# Minibinder replacements against 2-amino-4-hydroxy-6-hydroxymethyldihydropteridine diphosphokinase

Target, from Pseudoalteromonas luteoviolacea: MAEIYISIGSNVDRERHFKNGLTALIEHFPDYQHSNVYESEPVGFNGRNFFNSVFAASTDMSVEAVCKLLKKIERDNGRIHGDKKFSPRTLDLDLLLYDDLVCEQPAQLPRDEITKNAFVLLPLSEVGGHVTLPTTGETISAIWQNYSNPCQKLWKVEL

Starting binder: GLTDQEKAEILLEALIVAIYLSAEKYDETGDEKYLEMYDFFNDKAFKLLRLGYVEPDEFEKQLEMIIEMGKYDPEILKKVKKILKKLQ

Computed backbone of the complex, before any changes:
């Protein structure tokens, strides 16, 4: 069994797409934990706000199989809405951690956004705060306690 | 010169075109490489939308990755590069 952590994000029809993404993850990983959901503002663009959370689970699936599944869920979700087939994606499912695996393929693990972006780090700290990043030797909780990026505005929401 | 925001907007424009062209090619051909291209360009576009900028020291690396992925289909690459010329 591997412990996995998945970032969930959506910005267009975001409540529906977010809930659809979460439902699909629960169907594949029924023994799970889910963080609070956070809204974030993009820093540079005058763009739409995002919903963000982290989904934690145990799996017998390989890292390759998990990555393929996440891409399939994202693609299937993109077909549900919009005037054009395969339009730009409305749901993002990113593998953040697969146990203590360090690699660049099939995905960058640990994902570098963990230490950079509050909209990943905060929800990850809620379900994976005990995890030690193999690349830094610090726990996620310690990284969050020392984190500061005032440009990234973030607040809890109820869905 | 261009601001970091203006550069990010040009990059996003190129990525959106690449997404639609990759999807169209996948529908026409069934070639799984185009689905890989679609996923790649979407990943880049979504991350850019979420942050709203690209770190200045990452910008050239992101351009190189986009161009390298586009090399599979010279017509897609040509259209992407046409948009990216706005960076000059």
């Amino acid at each position: 069994m591997a412990e996995i952590y998945i970032s969930i994000g959506s910005n267009v029809d975001r409540e529906r797409h977010f809930k659809n993404g979460l439902t699909a993850l629960i169907e594949h990983f029924p023994d799970y934990q889910h963080s609070n959901v956070y809204e974030s503002e993009p820093v540079g663009f005058n763009g739409r706000n995002f919903f963000n959370s982290v989904f934690a689970a145990s799996t017998d699936m390989s890292v390759e199989a998990v990555c393929k599944l996440l891409k399939k869920i994202e693609r299937d979700n993109g077909r549900i809405h919009g005037d054009k087939k395969f339009s730009p994606r409305t749901l993002d499912l990113d593998l953040l951690l697969y146990d203590d695996l360090v690699c660049e393929q099939p995905a960058q693990l640990p994902r570098d956004e963990i230490t950079k972006n509050a909209f990943v780090l905060l929800p990850l700290s809620e379900v994976g705060g005990h995890v030690t990043l193999p690349t830094t030797g610090e726990t996620i909780s310690a990284i969050w306690q020392n984190y500061s990026n005032p440009c990234q505005k973030l607040w809890k929401v109820e869905l | 010169g261009l601001t970091d925001q203006e550069k990010a907007e040009i990059l996003l424009e190129a990525l959106i075109v690449a997404i639609y062209l990759s999807a169209e090619k996948y529908d026409e051909t069934g070639d799984e490489k185009y689905l890989e291209m679609y996923d790649f360009f979407n990943d880049k576009a979504f991350k850019l939308l979420r942050l709203g900028y690209v770190e200045p020291d990452e910008f050239e690396k992101q351009l190189e990755m986009i161009i390298e992925m586009g090399k599979y289909d010279p017509e897609i690459l040509k259209k992407v590069k046409k948009i990216l010329k706005k960076l000059q």

All structures and binding outcomes here come from computation, not from experiment.

## Trial 1: Asp43 to Glu

Asp43, in the binder's second helix, forms salt bridges with target Lys71 and Arg89, close to the acidic Glu74, Asp92 and Asp94. In the Glu43 variant, predicted recognition of the target is poorer, so the starting design remains the baseline, the best design so far. Glu43 keeps Lys71 but trades Arg89 for Arg111, suggesting that the shorter acid is better placed.

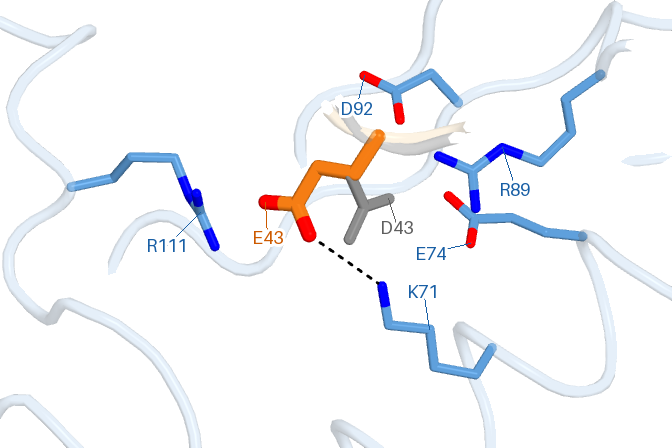
Asp43 to Glu near target Lys71, Arg89 and Arg111, with the old side chain gray, the new one orange and target residues blue. These views use one predicted model apiece and draw its polar contacts as dashes; some don't hold up in repeat predictions, and the text doesn't count them.

## Trial 2: Leu51 to Ile

Binder Leu51 ends the second helix, its backbone hydrogen-bonded to those of target Val43 and Gly44. Introducing Ile leaves predicted affinity about the same, and Leu stays. Ile51 only grazes the target, but its binder neighbors Arg50 and Gly52 gain backbone bonds to Val43, which may compensate.

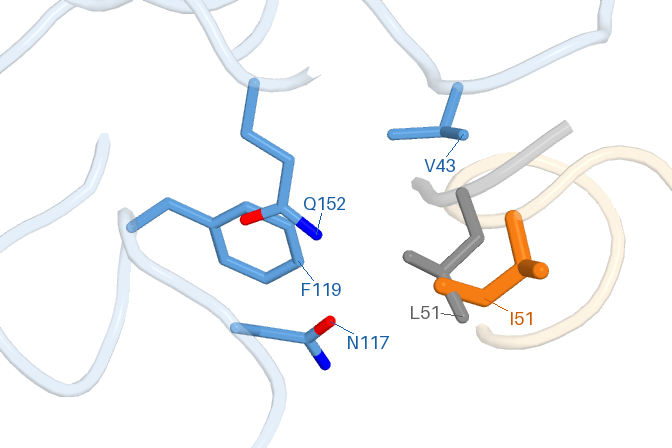
Leu51 to Ile near target Val43 and Asn117.

## Trial 3: Lys47 to Arg

Lys47, in the binder's second helix, pairs with target Asp92 and Asp94 and rests against Glu113. Arg here is predicted to help binding and joins the baseline. It bridges to target Asp112, while binder Arg50 picks up Asp94. This wider coverage of the acidic patch probably outweighs sitting near the target's positive Arg111 and Lys116.

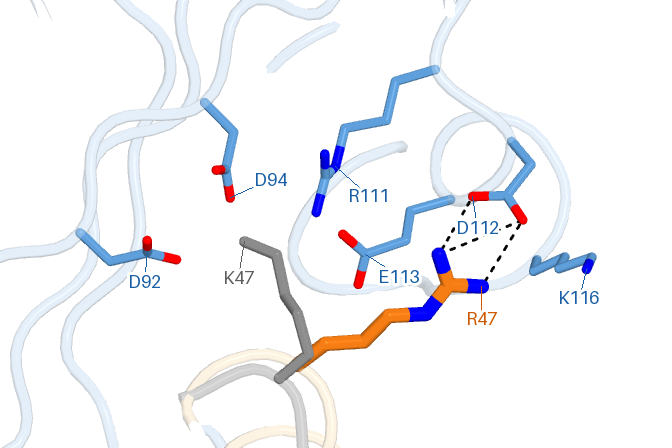
Lys47 to Arg near target Asp92, Asp94 and Asp112.

## Trial 4: Asp39 to Glu

Binder Asp39, also in the second helix, lies against target Lys71 and forms a salt bridge with Arg75. With Glu, the modelled binder holds the target more loosely than the baseline does, so Asp stays. Glu39 keeps both contacts and adds a backbone hydrogen bond to target Arg89, but binder Tyr38 loses touch with Arg75. The extra length may disturb local packing.

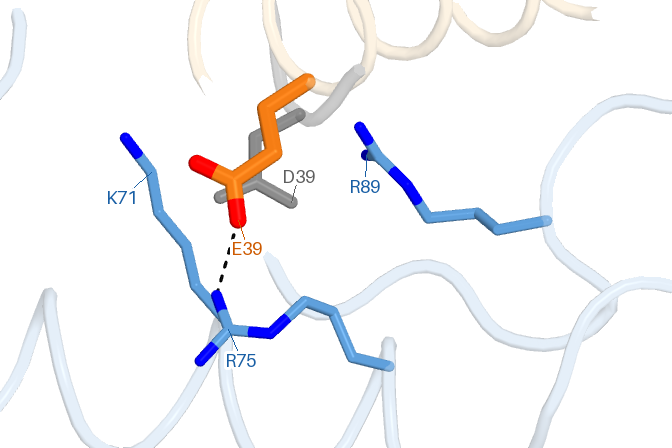
Asp39 to Glu near target Lys71, Arg75 and Arg89.

## Trial 5: Asp39 to Gln

The same binder aspartate, beside target Lys71 and Arg75, becomes a neutral amide. This variant falls far below the baseline in predicted binding and is dropped. Its placement on the target is too uncertain to describe contacts. Taken with Glu39, it suggests that charge matters most here, and length also counts.

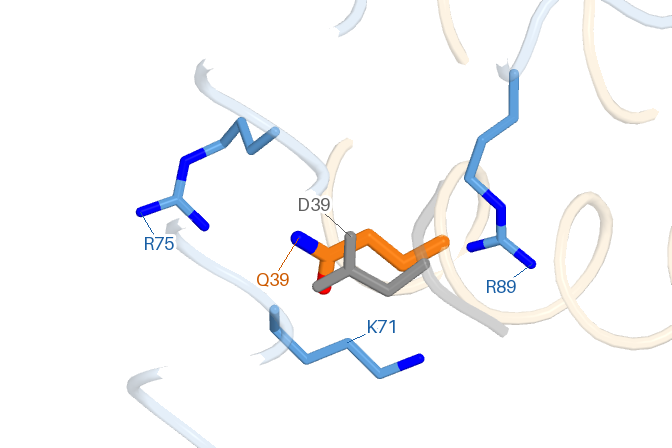
Asp39 to Gln near target Lys71 and Arg75.

## Trial 6: Arg47 to His

Binder Arg47 forms a salt bridge with target Asp112. In the His47 variant, computed recognition is poorer, and Arg stays. His47 hydrogen-bonds to target Asp92, Asp94 and Arg111, but a shorter, mostly neutral side chain probably cannot replace the charge pairing.

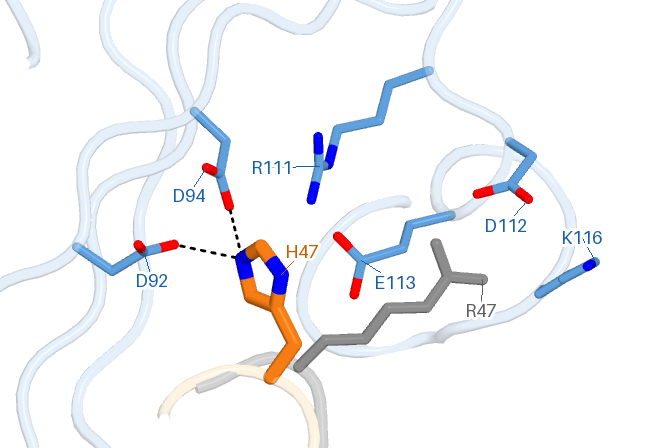
Arg47 to His near target Asp92, Asp94, Arg111 and Asp112.

## Trial 7: Glu9 to Leu, Asn42 to Glu and Tyr53 to Leu

In the binder, first-helix Glu9 touches target Phe45, second-helix Asn42 hydrogen-bonds to the backbone of Arg89, and loop residue Tyr53 lies on Val43. Introducing the three replacements sharply lowers predicted affinity, and the set is dropped. The binder shifts on the target. Leu9 still touches Phe45, Glu42 swaps the backbone bond for a salt bridge with Arg89, and Leu53 has no stable partner. Either lost contact could matter, but no replacement can be singled out.

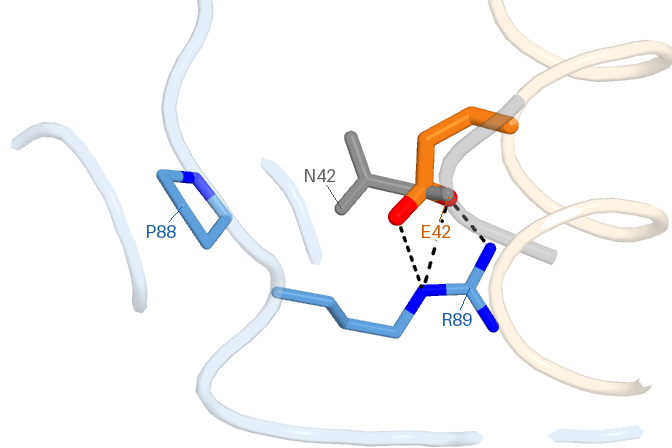
Asn42 to Glu near target Pro88 and Arg89.

## Trial 8: Glu55 to Arg

Glu55, in the loop after the binder's second helix, has no stable contact with the target. Arg is predicted to help binding and is carried forward. It lies along target Lys116 and hydrogen-bonds to that residue's backbone and to Asn117. Its reach and hydrogen-bond donors appear to give an idle position a foothold.

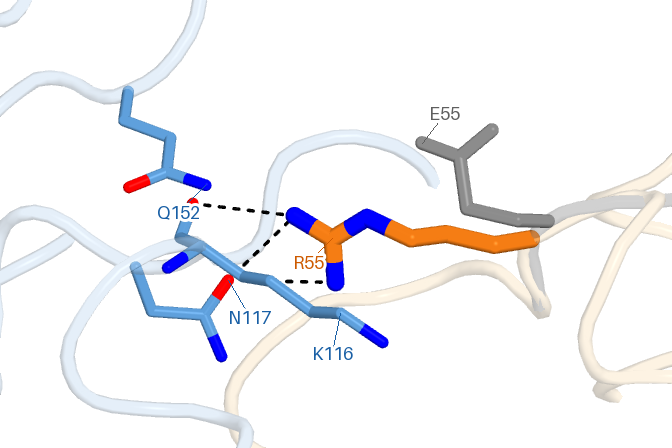
Glu55 to Arg near target Lys116 and Asn117.

## Trial 9: Tyr26 to Val

First-helix Tyr26 of the binder makes no consistent target contact in the current baseline. With Val, the binder is expected to hold on about as tightly, and Tyr stays. Val26 and binder Leu35 both settle against target Phe86, but this packing evidently adds little.

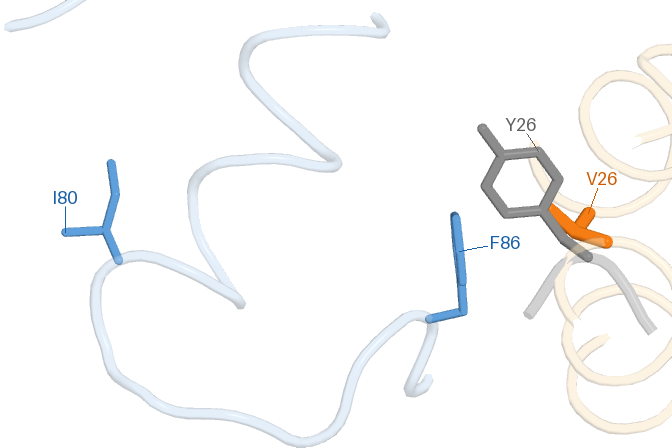
Tyr26 to Val near target Ile80 and Phe86.

## Trial 10: Leu49 to Val

Leu49, late in the binder's second helix, touches both Phe45 and Phe50 of the target. The Val variant greatly underperforms the baseline in predicted binding and is dropped. Val49 reaches only Phe50. It is probably too short to span both rings, and valine is also less suited to a helix.

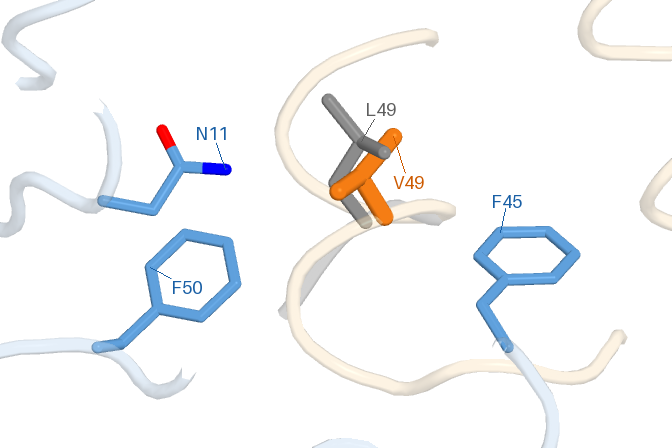
Leu49 to Val near target Phe45 and Phe50.

## Trial 11: Asp27 to Leu

Asp27, in the binder's first helix, has no lasting target partner in the baseline. In the Leu27 variant, predicted recognition is essentially unchanged, and Asp stays. Leu27 merely brushes target Phe86, likely burying too little surface to matter.

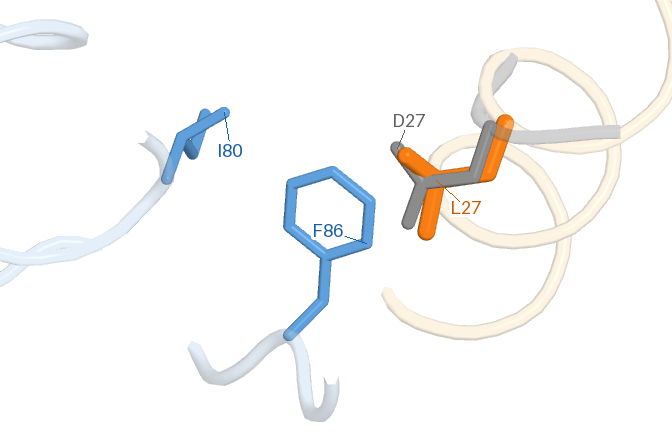
Asp27 to Leu near target Ile80 and Phe86.

## Trial 12: Arg47 to Thr

Binder Arg47 pairs with target Asp112 and leans on Glu113. Introducing Thr lowers predicted affinity, so Arg stays. Thr47 hardly reaches target Arg111 and Glu113, and binder Arg50 loses its bridge to Asp94. Like His47, this points to a need for length and positive charge.

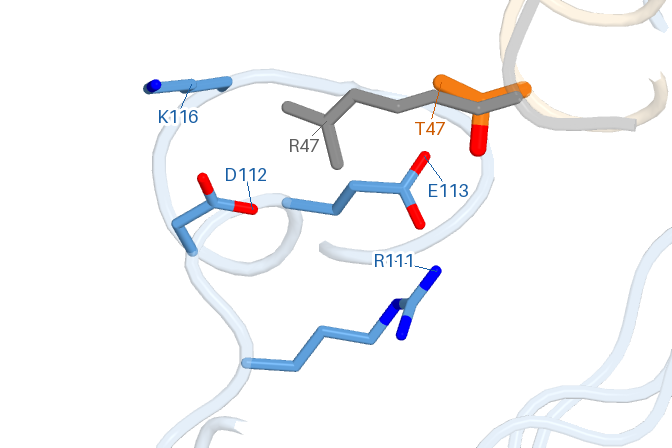
Arg47 to Thr near target Arg111, Asp112 and Glu113.

## Trial 13: Gln5 to Asn

Gln5, early in the binder's first helix, rests on target Gly44 and Phe45. Asn is predicted neither to help nor to hurt binding and is not kept. It touches only Gly44, suggesting that glutamine gains little from the ring.

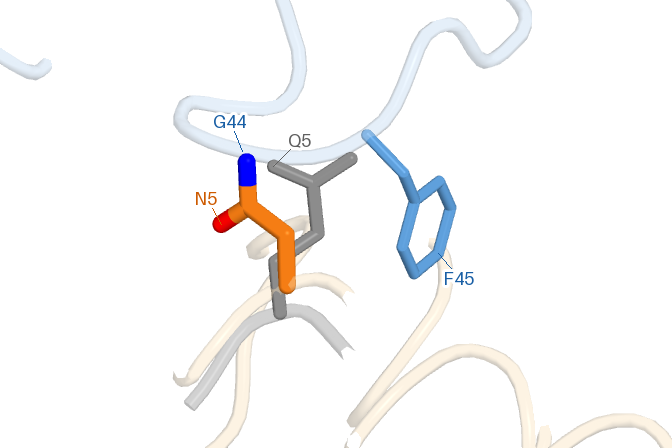
Gln5 to Asn near target Gly44 and Phe45.

## Trial 14: Gln5 to Ile

The same binder glutamine, over target Gly44 and Phe45, becomes a branched hydrophobic residue. The binder is then predicted to hold on more tightly, and Ile5 enters the baseline. The partners are unchanged, so the gain probably comes from covering a nonpolar surface with hydrocarbon instead of either amide.

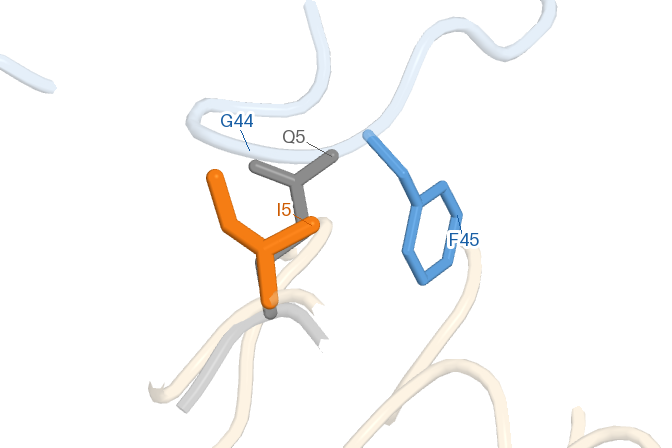
Gln5 to Ile near target Gly44 and Phe45.

## Trial 15: Tyr20 to Leu

Tyr20, in the binder's first helix, only skims target Phe86 and Ser87. The Leu variant roughly matches the baseline in predicted binding, and Tyr stays. Leu20 makes similarly faint contact with target Pro88, so neither side chain seems to contribute much.

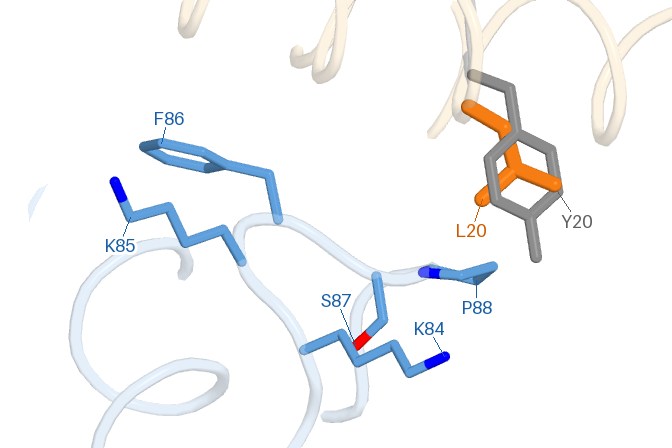
Tyr20 to Leu near target Phe86, Ser87 and Pro88.

## Trial 16: Glu9 to Leu, Leu48 to Ile and Arg50 to Pro

Binder Glu9 and Leu48 scarcely touch target Phe45 in the baseline. Binder Arg50, near the second helix's end, lies on Phe50 and Phe119, hydrogen-bonds to Asn52 and pairs with Asp92 and Asp94. In the triple variant, predicted recognition is better, and all three replacements are kept.

Leu9 and Ile48 now pack against Phe45, while Pro50 keeps both aromatic partners and gives up the polar ones. Better nonpolar packing may outweigh the lost salt bridges, though the credit cannot be divided. Leu9 also appears in the much poorer set of trial 7, so its own effect is unresolved.

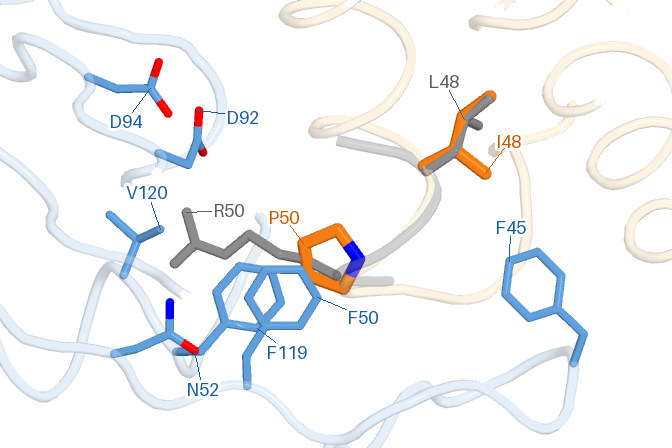
Arg50 to Pro and Leu48 to Ile near target Phe45, Phe50, Asp92, Asp94 and Phe119.

## Trial 17: Arg55 to Trp

Binder Arg55 lies along target Lys116, hydrogen-bonding to its backbone and to Asn117. Introducing Trp greatly lowers predicted affinity, and Arg stays. Trp55 retains the packing and the Asn117 bond but loses the backbone bond, and binder Ala8 and Leu12 come away from target Phe45. The rigid ring may disturb the fit well beyond its own site.

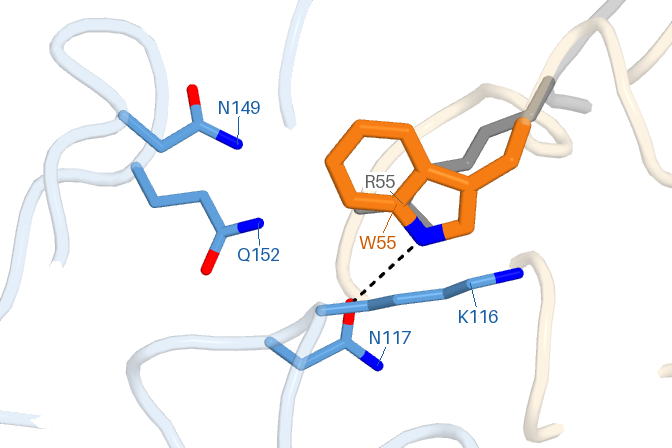
Arg55 to Trp near target Lys116 and Asn117.

## Final design

The best design is the baseline from trial 16, predicted to bind far better than the start, with a confidently modelled interface. It carries Gln5 to Ile, Glu9 to Leu, Lys47 to Arg, Leu48 to Ile, Arg50 to Pro and Glu55 to Arg.

Final binder: GLTDIEKALILLEALIVAIYLSAEKYDETGDEKYLEMYDFFNDKAFRILPLGYVRPDEFEKQLEMIIEMGKYDPEILKKVKKILKKLQ

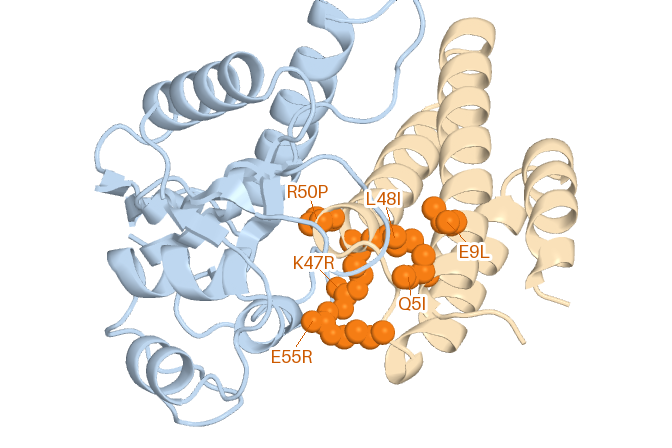
The whole final complex, with the target pale blue, the binder pale orange and side chains that differ from the start as orange spheres.

## What the target wants from a binder

The predictions favor nonpolar cover for target Phe45, supplied by binder Ile5, Ala8, Leu9, Leu12, Ile48 and Leu49. Leu49 also reaches target Phe50, alongside binder Phe46 and Pro50, and shortening it to Val is best avoided. Binder residues 51 and 52 pair with this Phe45 loop through their backbones.

Around target Lys71, Arg75 and Arg89, the predictions favor short acids at binder positions 39 and 43. Glu is poorer at both, and neutral Gln at 39 is much poorer. Binder Asn42 bonds to the backbone of Arg89 but is never replaced on its own.

Long, positive side chains are favored at binder position 47, facing target Asp112, and at 55, beside Lys116 and Asn117. Arg does best at both, while His or Thr at 47 and Trp at 55 are choices to avoid. The replacements tried at binder positions 20, 26 and 27, near target Phe86, make little predicted difference.